# Heavy and Light Swaps Against an XRE Family Transcriptional Regulator

Target, an XRE family transcriptional regulator from Cytophagales: MGHNRDLGYVKAFGKHLKRLRLAKSLSQEELSYKCVIPTSQIGRFERGERSPTLNTIRILAEGLGEEPSKLLEFKYKVKRDL

Starting antibody, heavy and light variable domains, each numbered sequentially: VH: EVKLLESGPGLVQPSQTLSLTCTVSGFSLTTSIISWVRQPPGKGLEWIAAIFGKRIKRYNSALKSRLSINRDTSKSQVFLKMNSLQTEDTAIYFCTRKGMGFTVDYWGPGTMVTVSS VL: DIQMTQSPPSLSASLGDKVTITCQASQDISKYLAWYQQKPGKAPRQLIRYASILELGTPSRFSGSGSGRDFSFSISNVASEDIASYYCLQDYKPPTFGAGTKLEIK

Structure prediction before any mutation:
């Protein structure tokens, strides 16, 4: 696992994104429409298969009606390497 | 430069089918929502339908049984069909575009459709 | 469908006045509300998104507030170029417009 990509963190972000979306009672298709992001890409973000760019996080936040910082407000325990 | 232009028949008779075309330039239909909004003379705005990508189509629930929205990306066009026209369908019909993120909302100039015997 | 009750249907104001228009949603729509301006004979223009965020080019004398079901739109220091009809639009679910408010200057 490369040190410049933490797949565990990306998966944690995806779970948080899904949680925020569901709290708004939005389907992936509805969030896709609000963000003007393809539905398949919303799915990839939520499953941790794609790491969104900073600008994509801003766009997702607007579609969720949230501040961009809210999308990063999730707990993640960094695994410590020896 | 982003542009949208509506075209349609102008005058149609009751019970006929309305066919409207929104021709766009300056952006890709694959990354944009195209919506139709109408305004009867002297009255308010009514959202009608939208298309995003190939599969996402949304319709005004009161009109849904009469509406069909489609696109042809090779021609940069979006089509709206409305069946069973009545005189209350007389309106200016606008197409409008919203892109990803904080893009400016763009509108065509609108096209007048009159439904009359 | 989500119904938007917009009031008042019309306003008459003097230059320099502050005016306020309200919209009430039939259900909680969070902040998924926009405000549009339509000058006579022109296509509508979005002034405010997400209840309170000014679009690029919207003068700072325009403002919006609210969340949930109750929303307000205000113009401070009304100017002659503000003669228009104003509409709210919810886009939480399939969009619906309010009935509009016609602003006139006396």
């Amino acid at each position: 696992m490369g040190h410049n990509r933490d797949l565990g963190y990306v998966k944690a972000f995806g779970k948080h994104l899904k949680r925020l979306r569901l709290a708004k009672s939005l389907s992936q298709e509805e969030l896709s429409y609000k963000c003007v992001i393809p539905t398949s890409q919303i799915g990839r973000f939520e499953r941790g298969e794609r790491s969104p760019t900073l600008n994509t996080i801003r766009i997702l936040a607007e579609g969720l009606g949230e501040e961009p910082s809210k999308l990063l407000e999730f707990k993640y325990k960094v695994k410590r390497d020896l | 430069e982003v542009k949208l232009l509506e075209s349609g028949p102008g005058l149609v008779q009751p019970s006929q089918t309305l066919s409207l075309t929104c021709t766009v330039s300056g952006f890709s239909l694959t990354t944009s929502i195209i919506s139709w909004v109408r305004q009867p003379p002297g009255k308010g705005l009514e959202w009608i339908a939208a298309i995003f990508g190939k599969r996402i189509k949304r319709y005004n629930s009161a009109l849904k049984s009469r509406l069909s929205i489609n696109r042809d990306t090779s021609k940069s066009q979006v089509f709206l069909k409305m069946n069973s026209l009545q005189t209350e369908d007389t309106a200016i019909y606008f197409c409008t575009r919203k892109g990803m993120g904080f893009t400016v909302d763009y509108w065509g100039p609108g096209t007048m459709v009159t439904v009359s015997s | 469908d989500i119904q938007m009750t917009q009031s008042p249907p019309s306003l008459s104001a003097s230059l320099g006045d502050k005016v306020t228009i309200t919209c009430q949603a039939s259900q909680d729509i969070s902040k998924y509300l926009a405000w549009y301006q339509q000058k006579p004979g022109k296509a509508p223009r979005q002034l405010i998104r997400y209840a309170s965020i000014l679009e690029l080019g919207t003068p700072s004398r325009f403002s919006g507030s609210g969340s949930g079901r109750d929303f307000s739109f205000s113009i401070s220091n009304v100017a002659s170029e503000d003669i228009a009809s104003y509409y709210c639009l919810q886009d939480y679910k399939p969009p619906t417009f309010g009935a509009g408010t016609k602003l006139e200057i006396k």

Every structure and binding effect described here is computed, not measured.

## 1. Heavy 33, 100 and 101, light 49

Before I put heavy I33->F, M100->F and G101->W with light R49->N on the order sheet, tell me: is binding to the target predicted to suffer?

Yes, and by a large margin, so the starting antibody stays the reference. There, heavy I33 (CDR-H1) lies against target Y33 and V36, heavy M100 (CDR-H3) covers target V36, I37 and I59, and light R49 (framework) forms a salt bridge with target E62. Heavy G101 only skirts the surface. The variant yields no reliable modelled interface, so its contacts can't be read. Bulk at 101 may be part of the problem, but four swaps arrive together.

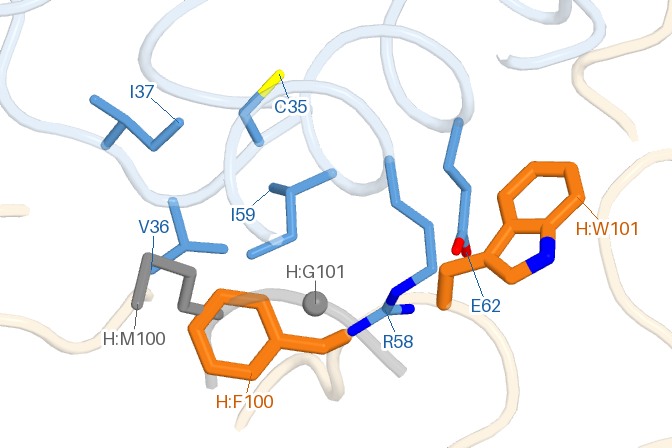
Heavy M100->F and G101->W, laid onto the earlier design's pose, near target V36, I37, I59 and E62. Dashes in these pictures mark polar contacts in a single prediction; a bond that most other predictions lack is treated as absent in the text.

## 2. Heavy 32 and 101

If we swap in heavy S32->D and G101->S, is the binder expected to hold the target any differently?

Not really; the prediction is about the same, and the reference stands. Heavy 32 (CDR-H1) sits at the edge of target V36 with either side chain. At 101 (CDR-H3), S gains contact with target E62 where G only grazed C35, I59 and E62. Both new side chains are small, which may be why so little shifts.

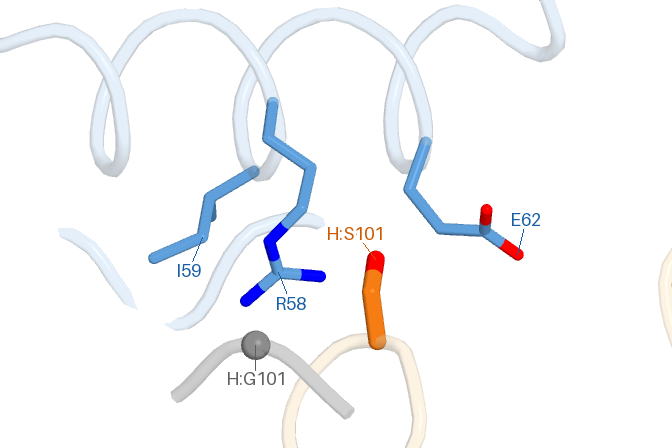
Heavy G101->S near target R58, I59 and E62.

## 3. Heavy 52, light 49

For binding to the target, is heavy F52->V with light R49->F a predicted upgrade or a downgrade?

A downgrade, so the reference is kept. Heavy F52 (CDR-H2) covers target Y33, V36 and I37; V reaches only Y33. Light F49 loses the salt bridge to target E62. Heavy M100 also lets go of target I37, while heavy R58 picks up target Y33. A likely reason is that V is too small to cover what F covers, though the light swap may share the blame.

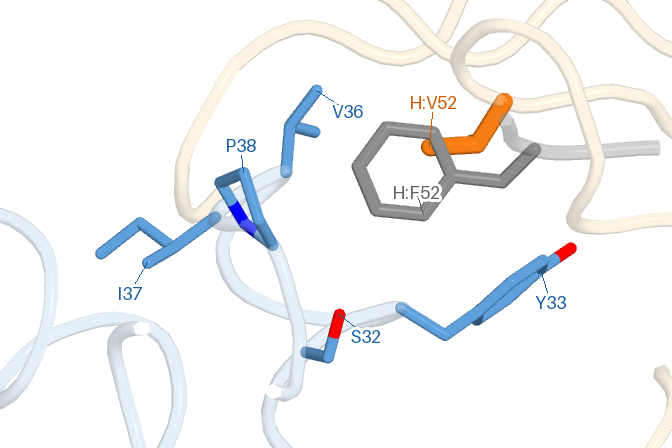
Heavy F52->V near target Y33, V36, I37 and P38.

## 4. Heavy 101, light 93

What is the expected affinity change for heavy G101->E with light K93->L?

None to speak of, and the reference stays. Heavy E101 gains a hydrogen bond to target N55 and contact with I59. Light L93 (CDR-L3) gives up K's salt bridge with target E30 and its hydrogen bond to the backbone of S25. Elsewhere, heavy F102 gains target C35 and I59 and heavy R58 gains Y33, while light S30 loses K24 and light Y32 loses L64. The gains and losses may simply offset.

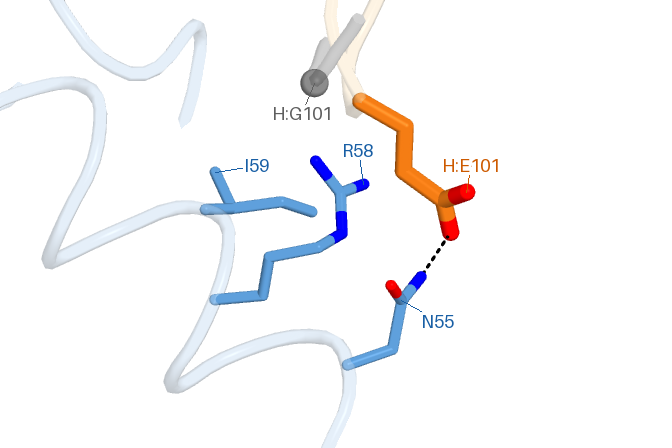
Heavy G101->E near target N55, R58 and I59.

## 5. Heavy 56, light 32, 50 and 91

True or false: with heavy I56->V and light Y32->R, Y50->K and D91->R, the variant is predicted to bind the target less tightly than the reference does.

True; it comes out worse and is not adopted. Heavy V56 (CDR-H2) keeps target E29 and adds Y33, and heavy R58 also gains Y33. The light chain fares differently. Y32 (CDR-L1) touches target K34, G63 and L64 and hydrogen-bonds to the backbone of the last two; R32 merely skirts E62. K50 (CDR-L2) trades Y's hydrogen bond to the backbone of E62 for a salt bridge with E62, but light R49 loses its own. R91 drops the backbone hydrogen bond to target K34, and the light S30 and Y92 bonds at K24 vanish. The lost light-chain contacts may explain the result, without singling out a swap.

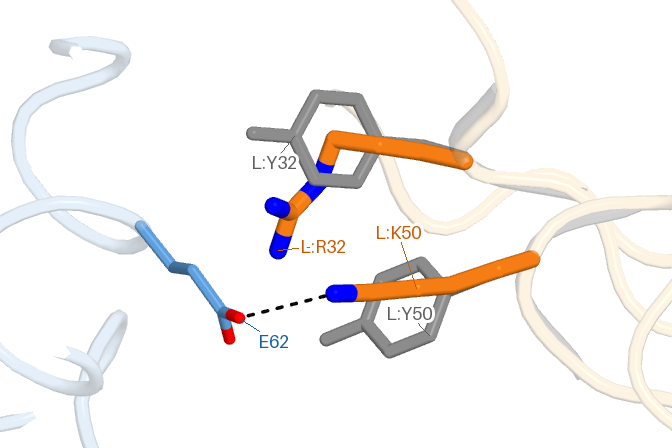
Light Y32->R and Y50->K, with the old binder laid onto the new pose, near target E62.

## 6. Heavy 98 and 100

Before I put heavy K98->E and M100->W on the order sheet, tell me: are they predicted to hurt binding to the target?

No, they look essentially neutral, and the reference doesn't change. Heavy E98 (CDR-H3) gains a hydrogen bond and contact with target Y33, where K only grazed V36. W100 keeps target V36 and I59, adds E62 and drops I37. Heavy R58 also meets target Y33. W is large and nonpolar enough to stand in for M here, which may help keep the balance.

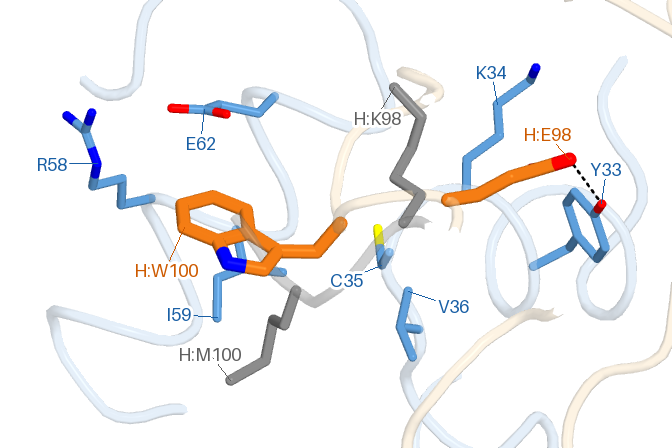
Heavy M100->W and K98->E, with the old binder laid onto the new pose, near target Y33, V36, I59 and E62.

## 7. Heavy 33 and 56, light 32 and 49

If we swap in heavy I33->K and I56->Y with light Y32->H and R49->D, is the binder expected to hold the target any differently?

Yes, it is predicted to lose hold, and the reference remains. Heavy K33 still touches target Y33 and V36 and adds a hydrogen bond to the backbone of Y33. Heavy Y56 spreads from E29 onto E30 and Y33. Light H32 keeps only G63, light D49 loses the salt bridge to E62, and light Y92 leaves L26. K's charge may suit the nonpolar V36 poorly, but the four swaps can't be separated.

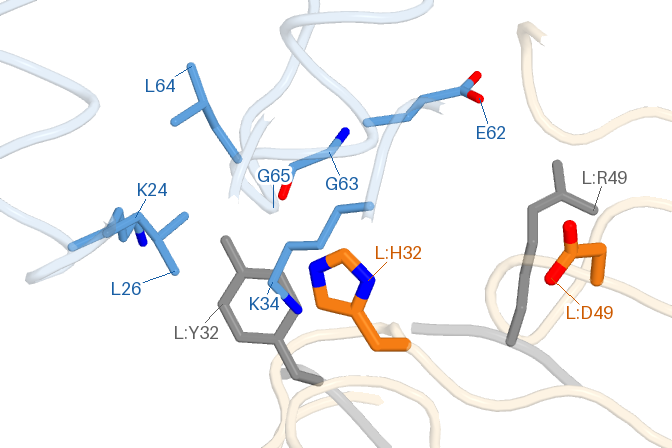
Light Y32->H and R49->D near target K34, E62, G63 and L64.

## 8. Light 32 and 49

For binding to the target, is light Y32->L with R49->E a predicted upgrade or a downgrade?

Neither; it is a sideways move, and the reference holds. Light L32 only brushes target K34, E62 and G63, and E49 has no salt bridge with E62. Light Y92 also loses K24 and L26. In return, light K31 forms a salt bridge with target E67, light S30 trades K24 for the backbone of G65, and heavy R58 gains Y33. The new pairing of opposite charges at E67 may help make up for the losses.

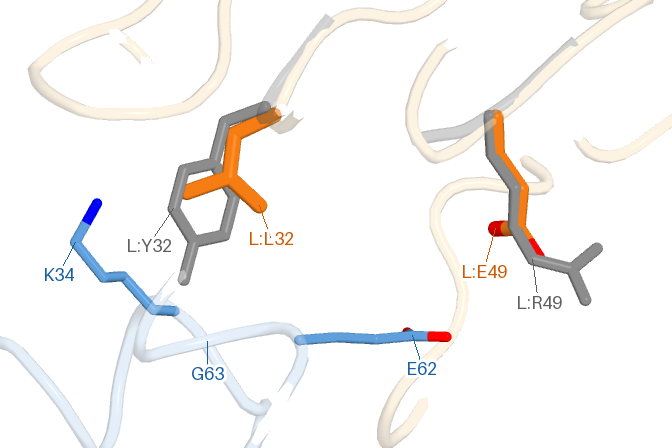
Light Y32->L and R49->E, with the old binder laid onto the new pose, near target K34, E62 and G63.

## 9. Heavy 52 and 102, light 50 and 91

What is the expected affinity change for heavy F52->L and F102->P with light Y50->F and D91->G?

A decrease, so the reference stays put. Heavy L52 keeps target Y33 and V36 but loses I37, which heavy M100 loses too. Heavy P102 (CDR-H3) now rests against target R58, and heavy R58 against target Y33. Light G91 keeps the backbone hydrogen bond to K34. Light F50 touches E62 and G65 but, lacking a hydroxyl, can't keep Y's hydrogen bond to the E62 backbone; that may contribute. Light Y92 and K93 also lose contacts, at L26 and S25.

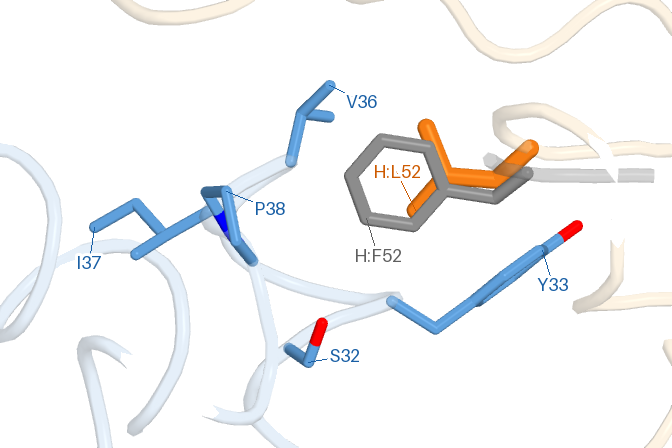
Heavy F52->L near target Y33, V36, I37 and P38.

## 10. Heavy 102, light 32

True or false: with heavy F102->D and light Y32->H, the variant is predicted to bind the target less tightly than the reference does.

False; it is predicted to bind more tightly, and it becomes the new reference. The contacts alone don't show why. Heavy F102 only grazes target R58, and D102 has no lasting contact in this model. Light H32 keeps G63 but gives up K34 and L64, and hydrogen bonds from light S30, D91 and Y92 disappear. Light R49 now sits near target R58, a like charge, while heavy R58 gains Y33. One inference is that D's negative charge suits the neighborhood of target R58.

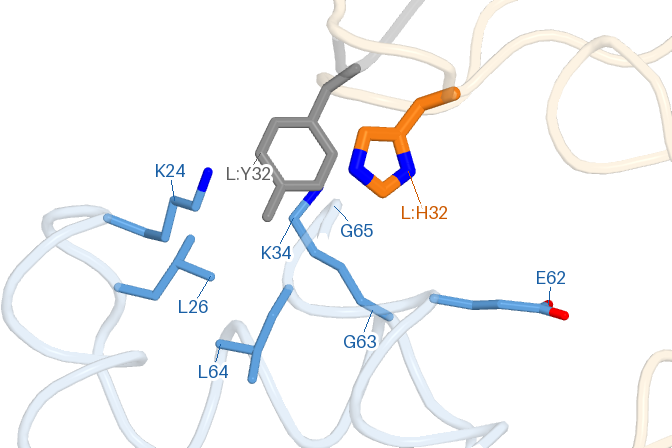
Light Y32->H near target K34, E62, G63 and L64.

## 11. Heavy 31 and 98, light 92 and 95

Before I put heavy T31->D and K98->R with light Y92->D and P95->G on the order sheet, tell me: are they predicted to hurt binding to the target?

No, they are predicted to help, and all four are carried forward. Light D92 (CDR-L3) forms a salt bridge with target K34, replacing Y's backbone hydrogen bond. Light H32 gains a hydrogen bond to the backbone of E62. Heavy D31 stays at the fringe of V36, heavy R98 lightly meets Y33, K34 and V36, and light 95 touches nothing before or after. Opposite charges at D92 and K34 are a plausible reason, not an isolated one.

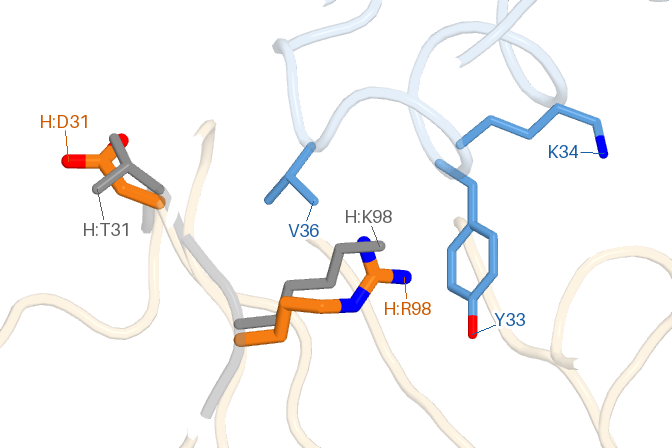
Heavy K98->R and T31->D near target Y33, K34 and V36.

## 12. Heavy 33, 56 and 99, light 92

If we swap in heavy I33->V, I56->V and G99->Y with light D92->A, is the binder expected to hold the target any differently?

Yes, it is predicted to hold less well, and the reference is unchanged. Heavy V33 and V56 keep their partners, target Y33 with V36 and E29 with Y33. Heavy Y99 (CDR-H3) still only grazes V36, and heavy R98 even gains hydrogen bonds to the backbone of Y33 and K34. Light A92 keeps just a backbone hydrogen bond to K34. A has no charge to pair with K34, which may matter most, though the smaller V side chains could also cost something.

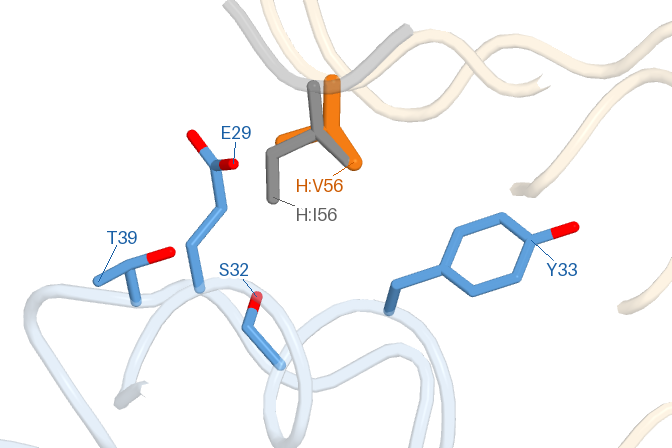
Heavy I56->V near target E29, S32, Y33 and T39.

## 13. Heavy 57, light 55

For binding to the target, is heavy K57->L with light E55->A a predicted upgrade or a downgrade?

An upgrade, and both swaps join the reference. Yet heavy 57 (CDR-H2) and light 55 (CDR-L2) have no lasting target contact before or after. Each swap removes a charge, but the contacts don't explain the gain.

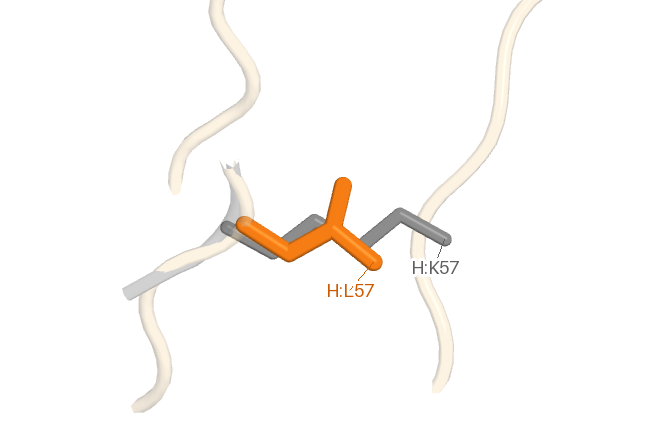
Heavy K57->L, with no target residue close enough to be drawn.

## 14. Heavy 101, light 50

What is the expected affinity change for heavy G101->E with light Y50->W?

A decrease, so the reference is retained. Heavy E101 again gains a hydrogen bond to target N55, and light W50 still lies against E62, as Y does. Nothing in these contacts accounts for the loss. W's extra bulk may fit less well, but the pair isn't separated.

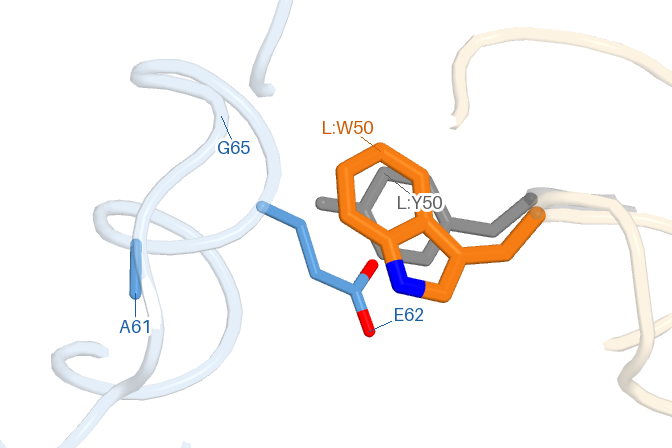
Light Y50->W near target A61, E62 and G65.

## 15. Heavy 33, 98 and 100, light 92

True or false: with heavy I33->T, R98->G and M100->D plus light D92->T, the variant is predicted to bind the target less tightly than the reference does.

True, and far less tightly; the reference survives. The model offers no dependable interface to inspect. What is at stake is clear from the reference: heavy I33 on target Y33 and V36, heavy M100 on V36, I37 and I59, and light D92 paired with K34. A charged D facing nonpolar V36, I37 and I59 is a plausible fault, alongside three other changes.

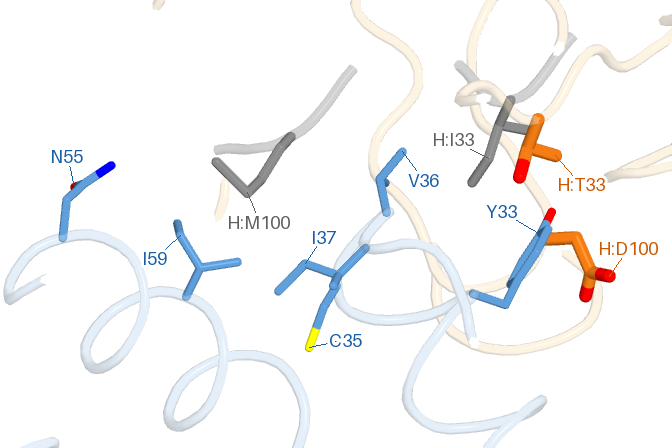
Heavy M100->D and I33->T, laid onto the earlier design's pose, near target Y33, V36, I37 and I59.

## 16. Heavy 52, 99, 100 and 101

Before I put heavy F52->Y, G99->V, M100->F and G101->Y on the order sheet, tell me: is binding to the target predicted to suffer?

Yes, it is predicted to weaken, and the reference stays. Heavy Y52 adds hydrogen bonds to the backbone of target V36 and I37 but loses P38. F100 trades I37 for C35, Y101 settles on I59, and V99 loses its faint touch on V36. Light K31 and H32 even gain bonds, to E67 and the G63 backbone. The contact changes don't explain the drop; added bulk across CDR-H3 is one possibility.

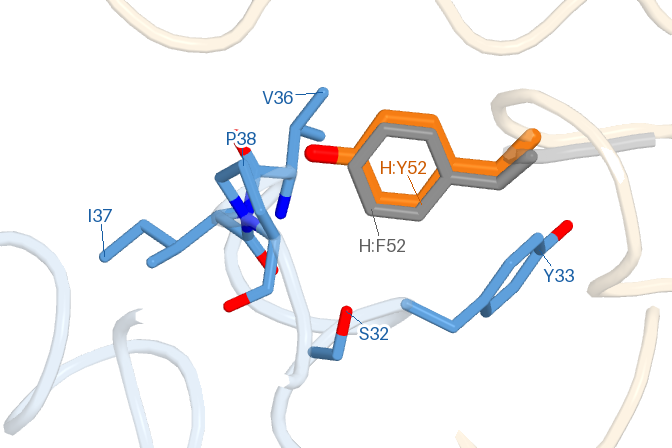
Heavy F52->Y near target Y33, V36, I37 and P38.

## Where the reference ends up

The best design is the reference set in round 13, predicted to bind far better than the start. It carries heavy T31->D, K57->L, K98->R and F102->D, and light Y32->H, E55->A, Y92->D and P95->G. In its final model, heavy D102 forms a salt bridge with target R58.

Final antibody, heavy and light variable domains: VH: EVKLLESGPGLVQPSQTLSLTCTVSGFSLTDSIISWVRQPPGKGLEWIAAIFGKRILRYNSALKSRLSINRDTSKSQVFLKMNSLQTEDTAIYFCTRRGMGDTVDYWGPGTMVTVSS VL: DIQMTQSPPSLSASLGDKVTITCQASQDISKHLAWYQQKPGKAPRQLIRYASILALGTPSRFSGSGSGRDFSFSISNVASEDIASYYCLQDDKPGTFGAGTKLEIK

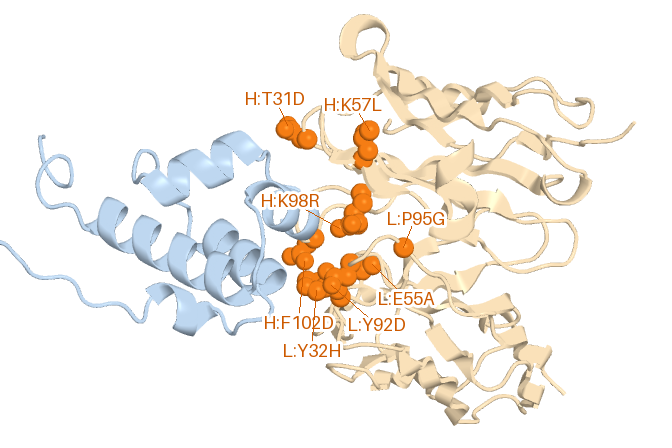
The whole final complex, target pale blue and binder pale orange, with side chains that differ from the start as orange spheres.

## What does this target want from a binder?

The predictions favor a nonpolar heavy-chain center. Heavy I33 and F52 meet target Y33 and V36, with F52 reaching I37; every replacement tried at either position sits in a losing variant, always alongside other swaps. Heavy M100 wants a large nonpolar side chain: W is tolerated, while D appears in a severe loss and F only in losing sets. Heavy I56, against E29 and Y33, is also best left alone.

Around that center, charge should match. Light D92 suits target K34, and A or T there appears only in losses. Heavy D102 suits target R58. Light R49 pairs with E62, though round 8 suggests its loss can be offset. Light Y50 also serves E62, and K, F and W all come with losses. Light 32 is more forgiving: H appears in both a losing and a winning set.

Avoid bulk at heavy G101, where W and Y accompany losses, S is neutral and E is mixed. And don't judge by contacts alone: round 13 gains without any, and round 16 loses despite new ones.